The target is the POU-specific domain of human POU domain, class 4, transcription factor 2: DVDADPRDLEAFAERFKQRRIKLGVTQADVGSALANLKIPGVGSLSQSTICRFESLTLSHNNMIALKPILQAWLEEAE

The starting design is an 84-residue minibinder: QIRRLERRIRLYEYLLRMLRRAKRKQAARRRAAAGGLLETAEEEALVEPEGPEDRAADEELIRFFENAERNITEYLRDLKAANQ

Predicted starting complex, target first:
């Protein structure tokens, strides 16, 4: 839970990207939509941060921290 | 819902501590490298490069979780008061 397996992060990022594309939304749209999650108080993130998450160019700890937020977005977008 | 929010707050507190610790650790490694205090190649390999994009992402994520934790904590306090 604290340390995600790099393969798990890579697999999640791929699933996230494919789902985003299937929904027809941009990286910037996802960053903005985080503020609309049912979790109160969550704000938005920049397009570049979403882009770097998808391309695995964020630091390992940033990837770990961001994954549960993007997972929540995926669950609400179903 | 109160228990779900409490778990969320603890998660965000943990993630903030992790992010801040990682940032402090890298800052210390960079200072040691700049001062010539790293003694081995292994120590130098632990220093992560820092560019403007990396710094911006670190700052953005820390601010994101700080704001989220504060807002959820305030929301939870109000919810508990309303449920008394």
């Amino acid at each position: 839970d604290v340390d995600a397996d790099p393969r798990d992060l890579e697999a999640f990022a791929e699933r996230f990207k494919q789902r985003r594309i299937k929904l027809g939304v941009t990286q910037a749209d996802v960053g903005s939509a985080l503020a609309n999650l049912k979790i109160p108080g969550v704000g938005s993130l920049s397009q570049s941060t979403i882009c770097r998450f998808e391309s695995l160019t964020l630091s390992h700890n940033n990837m770990i921290a961001l994954k549960p937020i993007l997972q929540a977005w995926l669950e609400e977008a179903e | 819902q109160i228990r779900r929010l409490e778990r969320r707050i603890r998660l965000y507190e943990y993630l903030l501590r992790m992010l801040r610790r990682a940032k402090r650790k890298q800052a210390a490694r960079r200072r040691a490298a700049a001062g010539g205090l790293l003694e081995t190649a292994e120590e130098e390999a632990l220093v992560e490069p820092e560019g403007p994009e990396d710094r911006a992402a670190d700052e953005e994520l820390i601010r994101f979780f700080e704001n989220a934790e504060r807002n959820i904590t305030e929301y939870l306090r109000d919810l508990k008061a309303a449920n008394q």

The site combines a target loop, Ile39 through Ser46, with a helical face bearing Asn61, Asn62, Ile64, Ala65 and Ile69. Binder helix 1 lies along that face. On binder helix 3, Leu61, Phe64 and Phe65 cover a hydrophobic patch around target Leu45 and Ile69, while Glu60 hydrogen-bonds to target Ser46 and Thr49, and Asp54 forms a salt bridge with target Arg52.

All structures and binding effects here are computed, not measured in a lab. Each candidate is compared with the template, meaning the best design so far. Residues belong to the binder unless marked as the target's.

## Candidate 1

The D58N+F64L+A68S variant is predicted to lose a great deal of affinity. Asn58 keeps the hydrogen bond to target Asn62, and Ser68 meets target Pro40. Leu64, however, loses the phenyl ring's contacts with target Val42, Ser44 and Leu45, and the pose shifts. Leucine may be too small for this patch, though the substitutions cannot be judged separately.

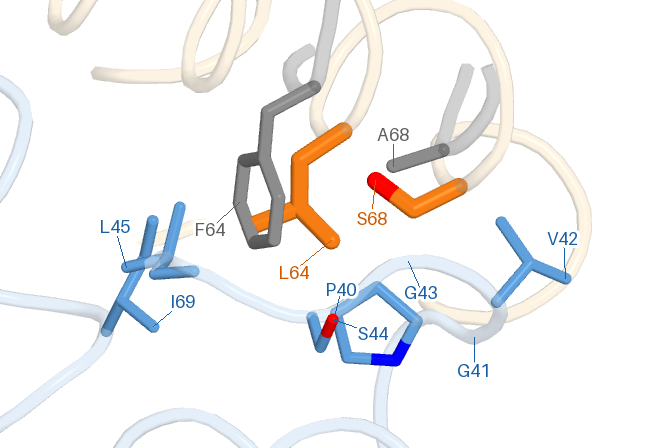
F64L and A68S near target Pro40 through Leu45 and Ile69, with old side chains gray, new ones orange and target residues blue. Each close-up shows one of several predicted models, with close polar atoms joined by dashes; a bond that most other predictions lack is treated as absent in the text.

## Candidate 2

The L38G+F64W+I72L variant's modelled engagement with the target likely fades. Trp64 adds a hydrogen bond to the target Gly43 backbone, Leu72 rests on target Ile39, and position 38 stays off the interface. These local contacts do not explain the decline, although Arg8 and Tyr12 let go of target Ile39 and Ile69, respectively.

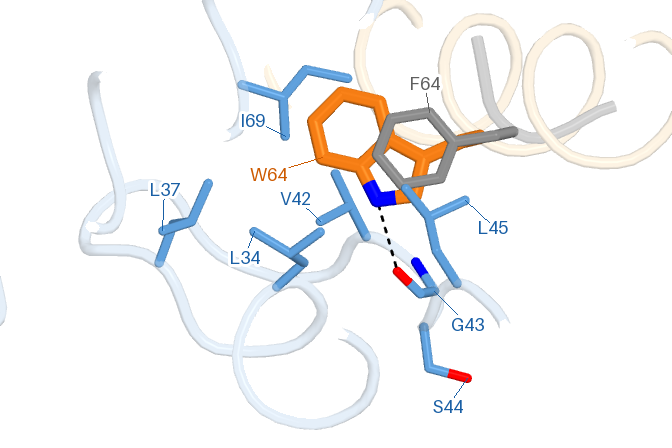
F64W among target Leu34, Leu37, Val42 through Leu45 and Ile69.

## Candidate 3

Predicted affinity following E60N+N67S+A68Q turns out far lower, and the binder cannot be placed reliably. In the template, Glu60 hydrogen-bonds to target Ser46 and Thr49, while Asn67 and Ala68 skim the target loop near Gly41. The shorter, neutral Asn60 may fail to reach its partners, and Gln68 could crowd the loop.

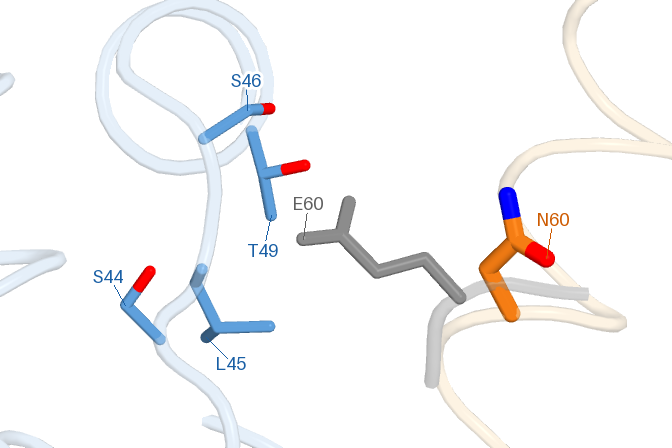
E60N beside target Ser44, Leu45, Ser46 and Thr49.

## Candidate 4

For the binder carrying I2T+M18I+D58M, computed association is disfavored relative to the template. Ile18 keeps target Asn61 but loses target Ile64, perhaps because a branched side chain lacks methionine's reach. Met58 gives up the hydrogen bond to target Asn62 and only grazes it. Position 2 makes no lasting contact either way.

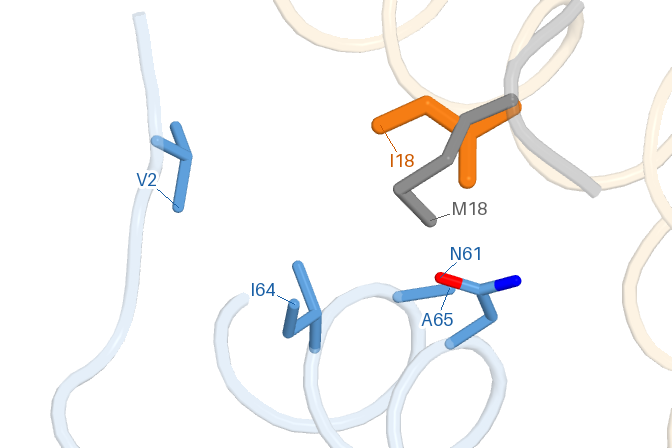
M18I with target Val2, Asn61, Ile64 and Ala65.

## Candidate 5

K25R+E53G+D58M is predicted to make a better binder, and it becomes the template. This time Met58 lies against target Asn62. Gly53 loses the backbone hydrogen bond to target Arg52, but neighboring Asp54 gains one to the target Ser59 backbone. Arg25 has no stable partner. Since D58M also appears in a losing candidate, context seems to matter, and glycine may let the start of helix 3 settle differently.

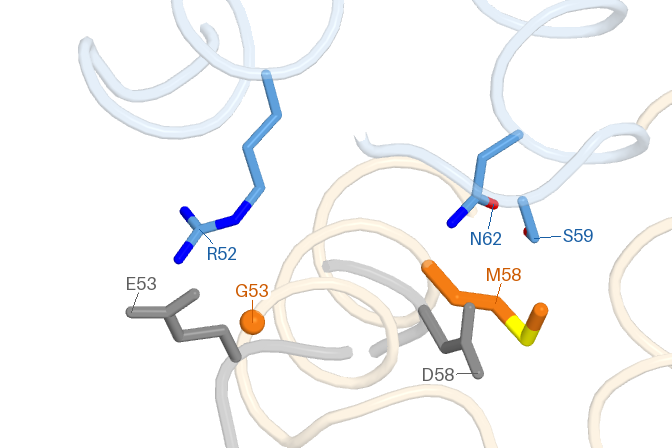
D58M and E53G near target Arg52, Ser59 and Asn62.

## Candidate 6

The G53Q+E60Y+I72E variant is expected to lose much of its affinity, and no trustworthy complex emerges. Gly53 has little contact to lose, but bulky tyrosine is unlikely to reproduce Glu60's hydrogen bonds to target Ser46 and Thr49. Glu72 also puts a charge where isoleucine meets the nonpolar target Ile39.

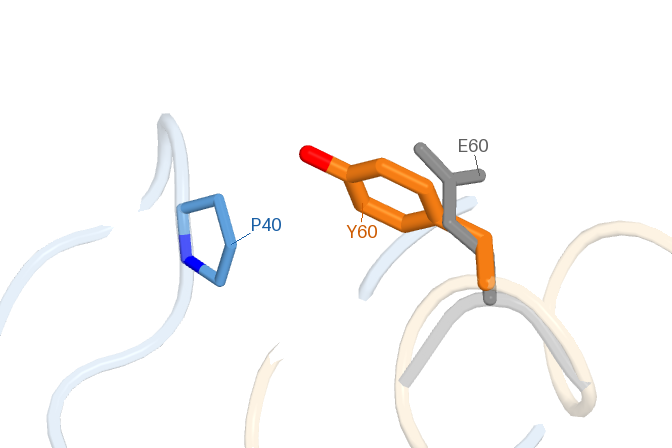
E60Y with target Pro40, the old binder superimposed on the new pose.

## Candidate 7

The F64W+I72L+K80E variant's predicted engagement intensifies slightly, so all three substitutions carry forward. Trp64 keeps target Val42, Gly43, Leu45 and Ile69, loses target Leu34, and hydrogen-bonds to the target Gly43 backbone. An indole offers both a broad ring and an NH donor, which may suit a hydrophobic patch edged by loop backbone. Leu72 retains target Ile39, and position 80 is off the interface. F64W+I72L also appears in the weaker-ranked candidate 2, so any benefit seems to depend on the surrounding sequence.

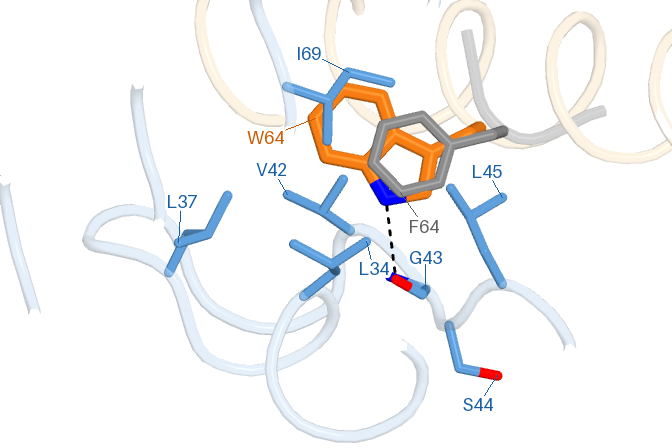
F64W against target Leu34, Leu37, Val42 through Leu45 and Ile69.

## Candidate 8

Computed affinity following R8L+E69I+D78E turns out higher, making this the template. Arg8 only brushes target Ala72, whereas Leu8 sits against target Ile39, and Leu72 now reaches target Pro40 too. Better hydrophobic coverage of this loop is a plausible reason. Positions 69 and 78 make no steady contact, though they could contribute indirectly.

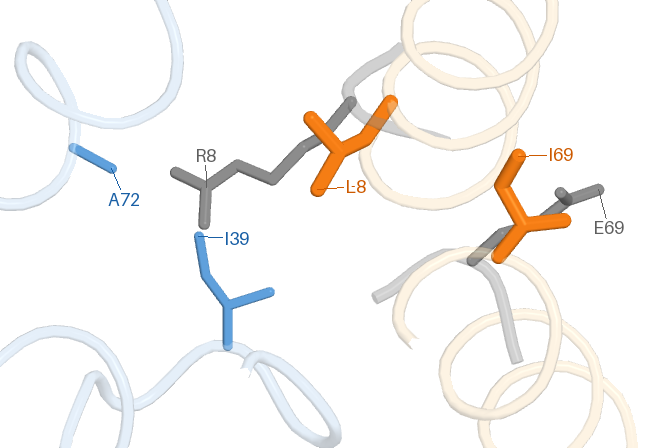
R8L and E69I, shown with target Ile39 and Ala72.

## Candidate 9

With L11F+D54S+M58N, predicted association is less favorable than the template's. Ser54 keeps the hydrogen bonds that involve backbone but loses aspartate's side-chain-to-side-chain bonds with target Ser59 and Asn62. Asn58 scarcely reaches target Asn62. This loosening probably outweighs Phe11's closer contact with target Pro68.

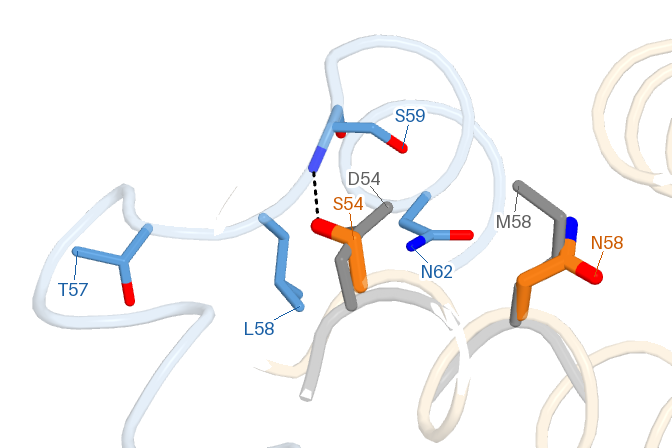
D54S and M58N near target Thr57, Leu58, Ser59 and Asn62.

## Candidate 10

L8Y+G53K+A68R is modelled as a far worse binder, with no dependable binding geometry. Tyrosine replaces the leucine covering target Ile39, and long cationic chains replace two tiny residues. Lys53 might repel target Arg52, and Arg68 might crowd target Gly41 and Val42, but both ideas are inferred from the template.

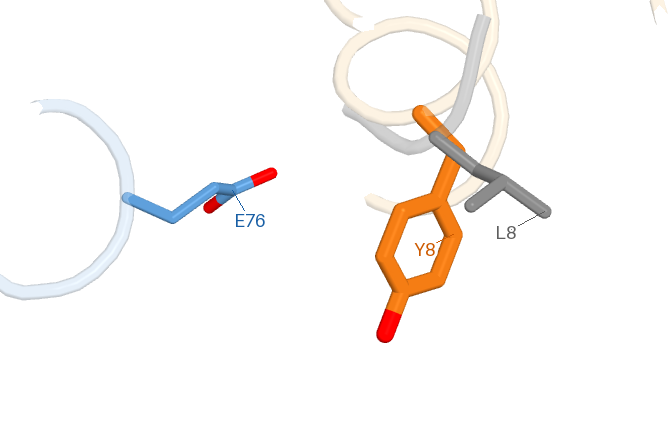
L8Y with target Glu76, the old binder overlaid on the new pose.

## Candidate 11

The M18Q+E60M+W64H variant is predicted to lose affinity sharply, and its placement is uncertain. Met60 has no carboxylate for target Ser46 and Thr49, His64 offers less surface for target Leu45 and Ile69, and Gln18 is polar where methionine meets target Ile64 and Ala65. Any of these could contribute.

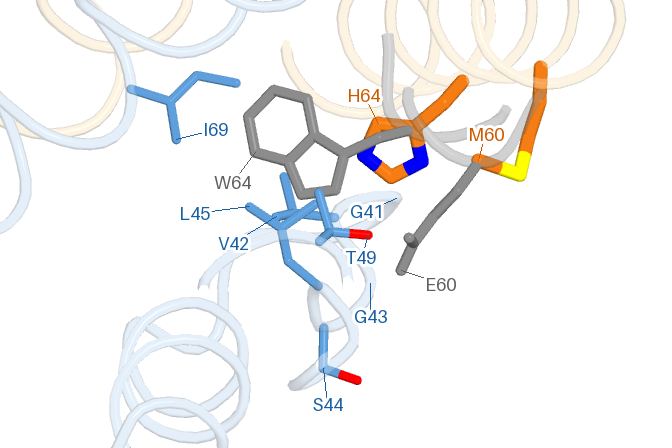
W64H and E60M with target Gly41 through Leu45, Thr49 and Ile69.

## Candidate 12

The M18S+A57L+W64N variant's computed engagement fades greatly. Ser18 merely grazes target Asn61, and Asn64 gives up tryptophan's hydrophobic contacts and its hydrogen bond. Leu57 gains contact with target Thr49, Leu58 and Asn62, but nearby Asp54 loses hydrogen bonds. The added leucine apparently cannot offset shrinking two large interface residues.

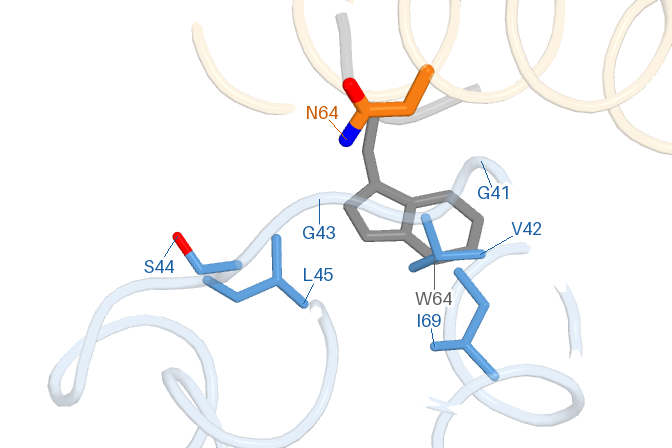
W64N beside target Gly41 through Leu45 and Ile69.

## Candidate 13

Modelled affinity following M18H+E60I+W64I comes out far lower. Ile60 still touches target Leu45 but cannot hydrogen-bond through its side chain. Ile64 keeps target Val42 and Ile69 while losing target Gly43 and Leu45, and His18 trades the target helix for its Asp1 and Val2. Hydrophobicity alone seems insufficient at positions 60 and 64.

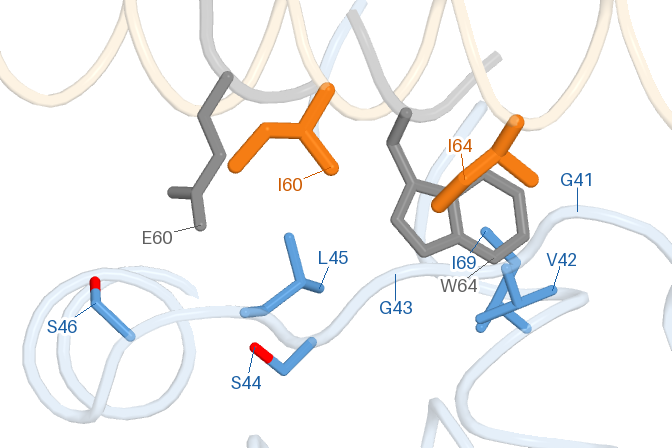
W64I and E60I near target Gly41 through Ser46 and Ile69.

## Candidate 14

For the binder carrying L11H+G35A+E74R, predicted association is on par with the template, which stays in place. Position 11 only skims target Pro68 as either leucine or histidine, and positions 35 and 74 have no persistent target contact. Such peripheral locations plausibly explain the tolerance.

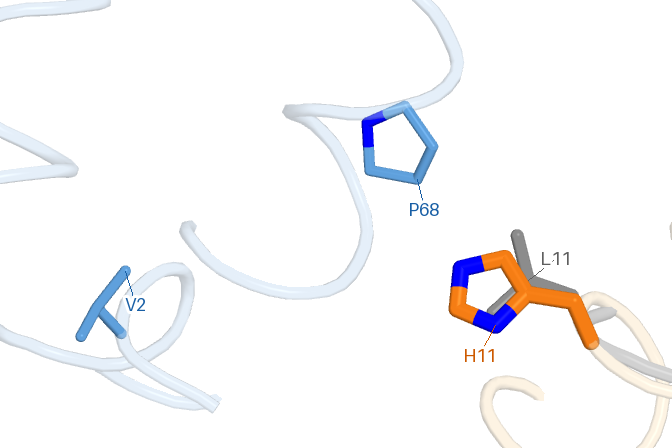
L11H with target Val2 and Pro68.

## Candidate 15

L11I+M18F+G53Y is expected to give a worse binder. Tyr53 makes new hydrogen bonds to target Ser48 and Thr49 and lies against target Arg52 and Leu58, while Ile11 stays marginal. However, Phe18 and Leu15 lose target Ala65, Leu19 loses target Asn61, and Met58 loses target Asn62. The gains at one edge apparently fail to cover the losses along the target helix.

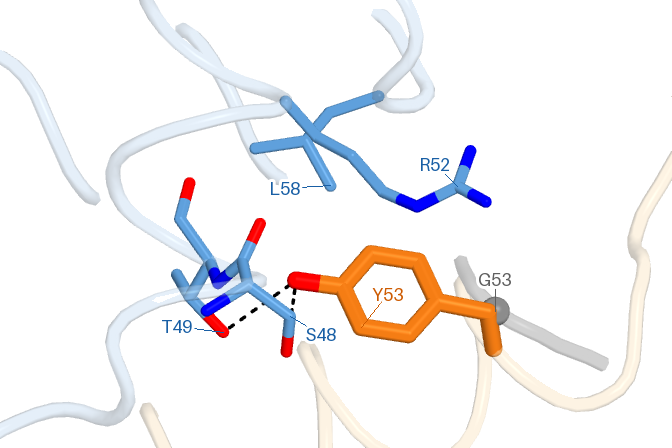
G53Y among target Ser48, Thr49, Arg52 and Leu58.

## Candidate 16

The G53E+D54K+E60V variant is computed to lose affinity heavily, with no convincing docked structure. Glu53 restores a starting residue, so the other two are likelier causes. Lys54 reverses the charge of the residue bonding to target Ser59 and Asn62, and Val60 removes the acceptor for target Ser46 and Thr49.

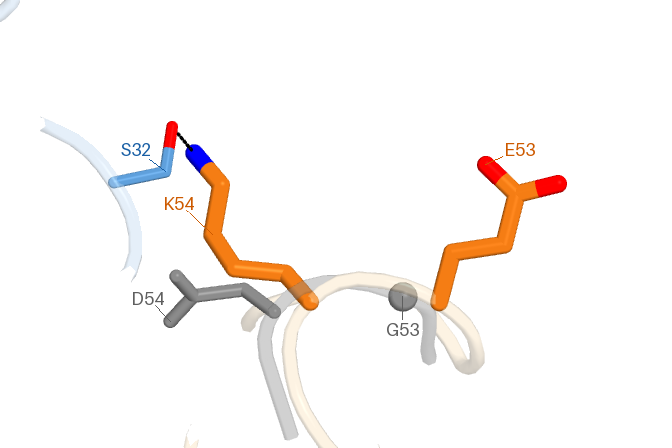
D54K and G53E with target Ser32, the old binder superimposed on the new pose.

## Candidate 17

The L11F+M58I+N71A variant's predicted engagement weakens. Phe11 reaches target Asp1 and Pro68, and Ile58 still contacts target Asn62. Ala71 touches target Pro40 but lacks asparagine's hydrogen bond to the target Gly41 backbone. That loss may matter, along with Leu15 and Leu19 slipping off target Ala65 and Asn61, respectively.

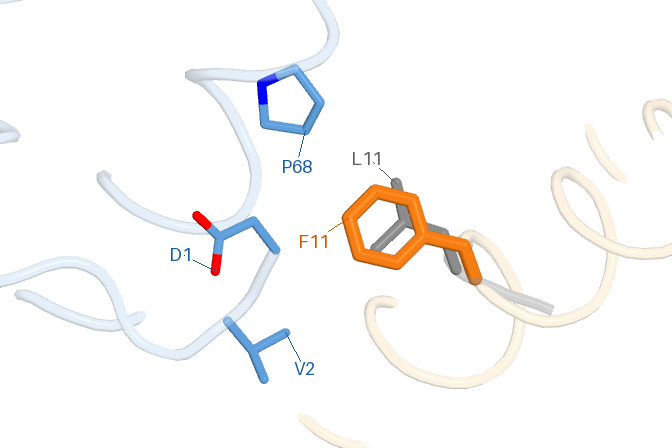
L11F near target Asp1, Val2 and Pro68.

## Candidate 18

Predicted affinity following R25K+A41E+L46E is essentially unchanged, and the template is kept. Lys25 gives up only a glancing contact with target Asn61. Positions 41 and 46, on helix 2, do not steadily meet the target before or after, which fits the neutral result.

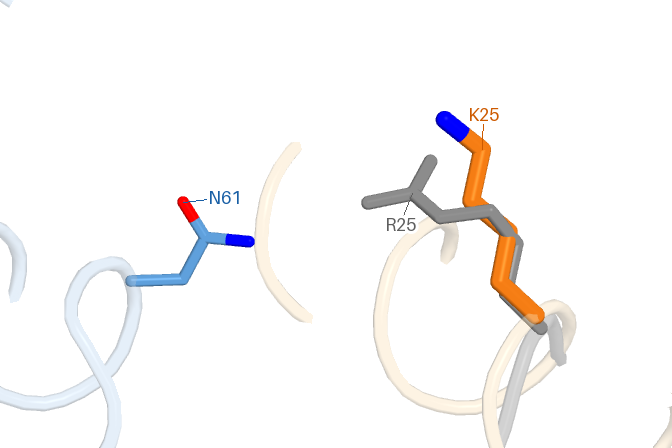
R25K with target Asn61.

## What this target wants

The best design overall is candidate 8, predicted to bind far better than the start: QIRRLERLIRLYEYLLRMLRRAKRRQAARRRAAAGGLLETAEEEALVEPEGPGDRAAMEELIRWFENAIRNLTEYLRELEAANQ

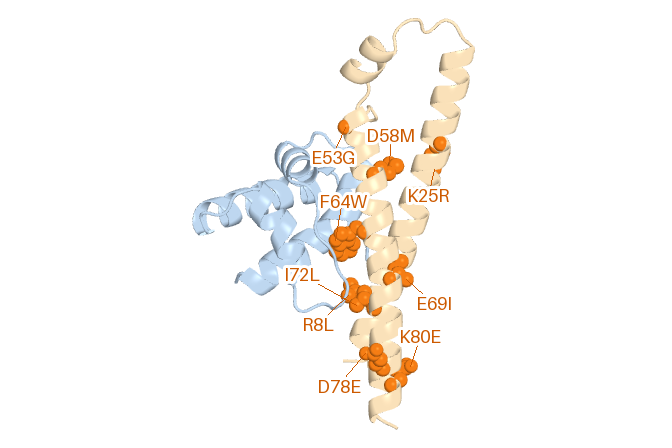
The final complex, with the target pale blue, the binder pale orange and side chains that differ from the start as orange spheres.

This design carries R8L+K25R+E53G+D58M+F64W+E69I+I72L+D78E+K80E. Substitutions always arrive in groups, so preferences at single positions are inferences.

The predictions favor a large aromatic at position 64, tryptophan or phenylalanine, flanked by Leu61 and Phe65 over target Leu45 and Ile69. Around that center they favor well-placed polar groups: Glu60 for target Ser46 and Thr49, Asp54 for target Ser59 and Asn62, and Asn71 for the target Gly41 backbone. They also favor flexible Met18, with Leu15 and Leu19, along the target helix, and aliphatic residues at 8 and 72 around target Ile39. Met58 does well alongside Gly53, but is no guarantee of improvement.

The main things to avoid are replacing Glu60, putting a smaller side chain than phenylalanine at 64 and enlarging Ala68, since every candidate doing so is predicted to bind far worse. Every replacement of Met18 also accompanies a predicted loss. Peripheral positions such as 35, 41, 46 and 74 appear tolerant, while extra contacts at the rim do not seem to repay losses at the center.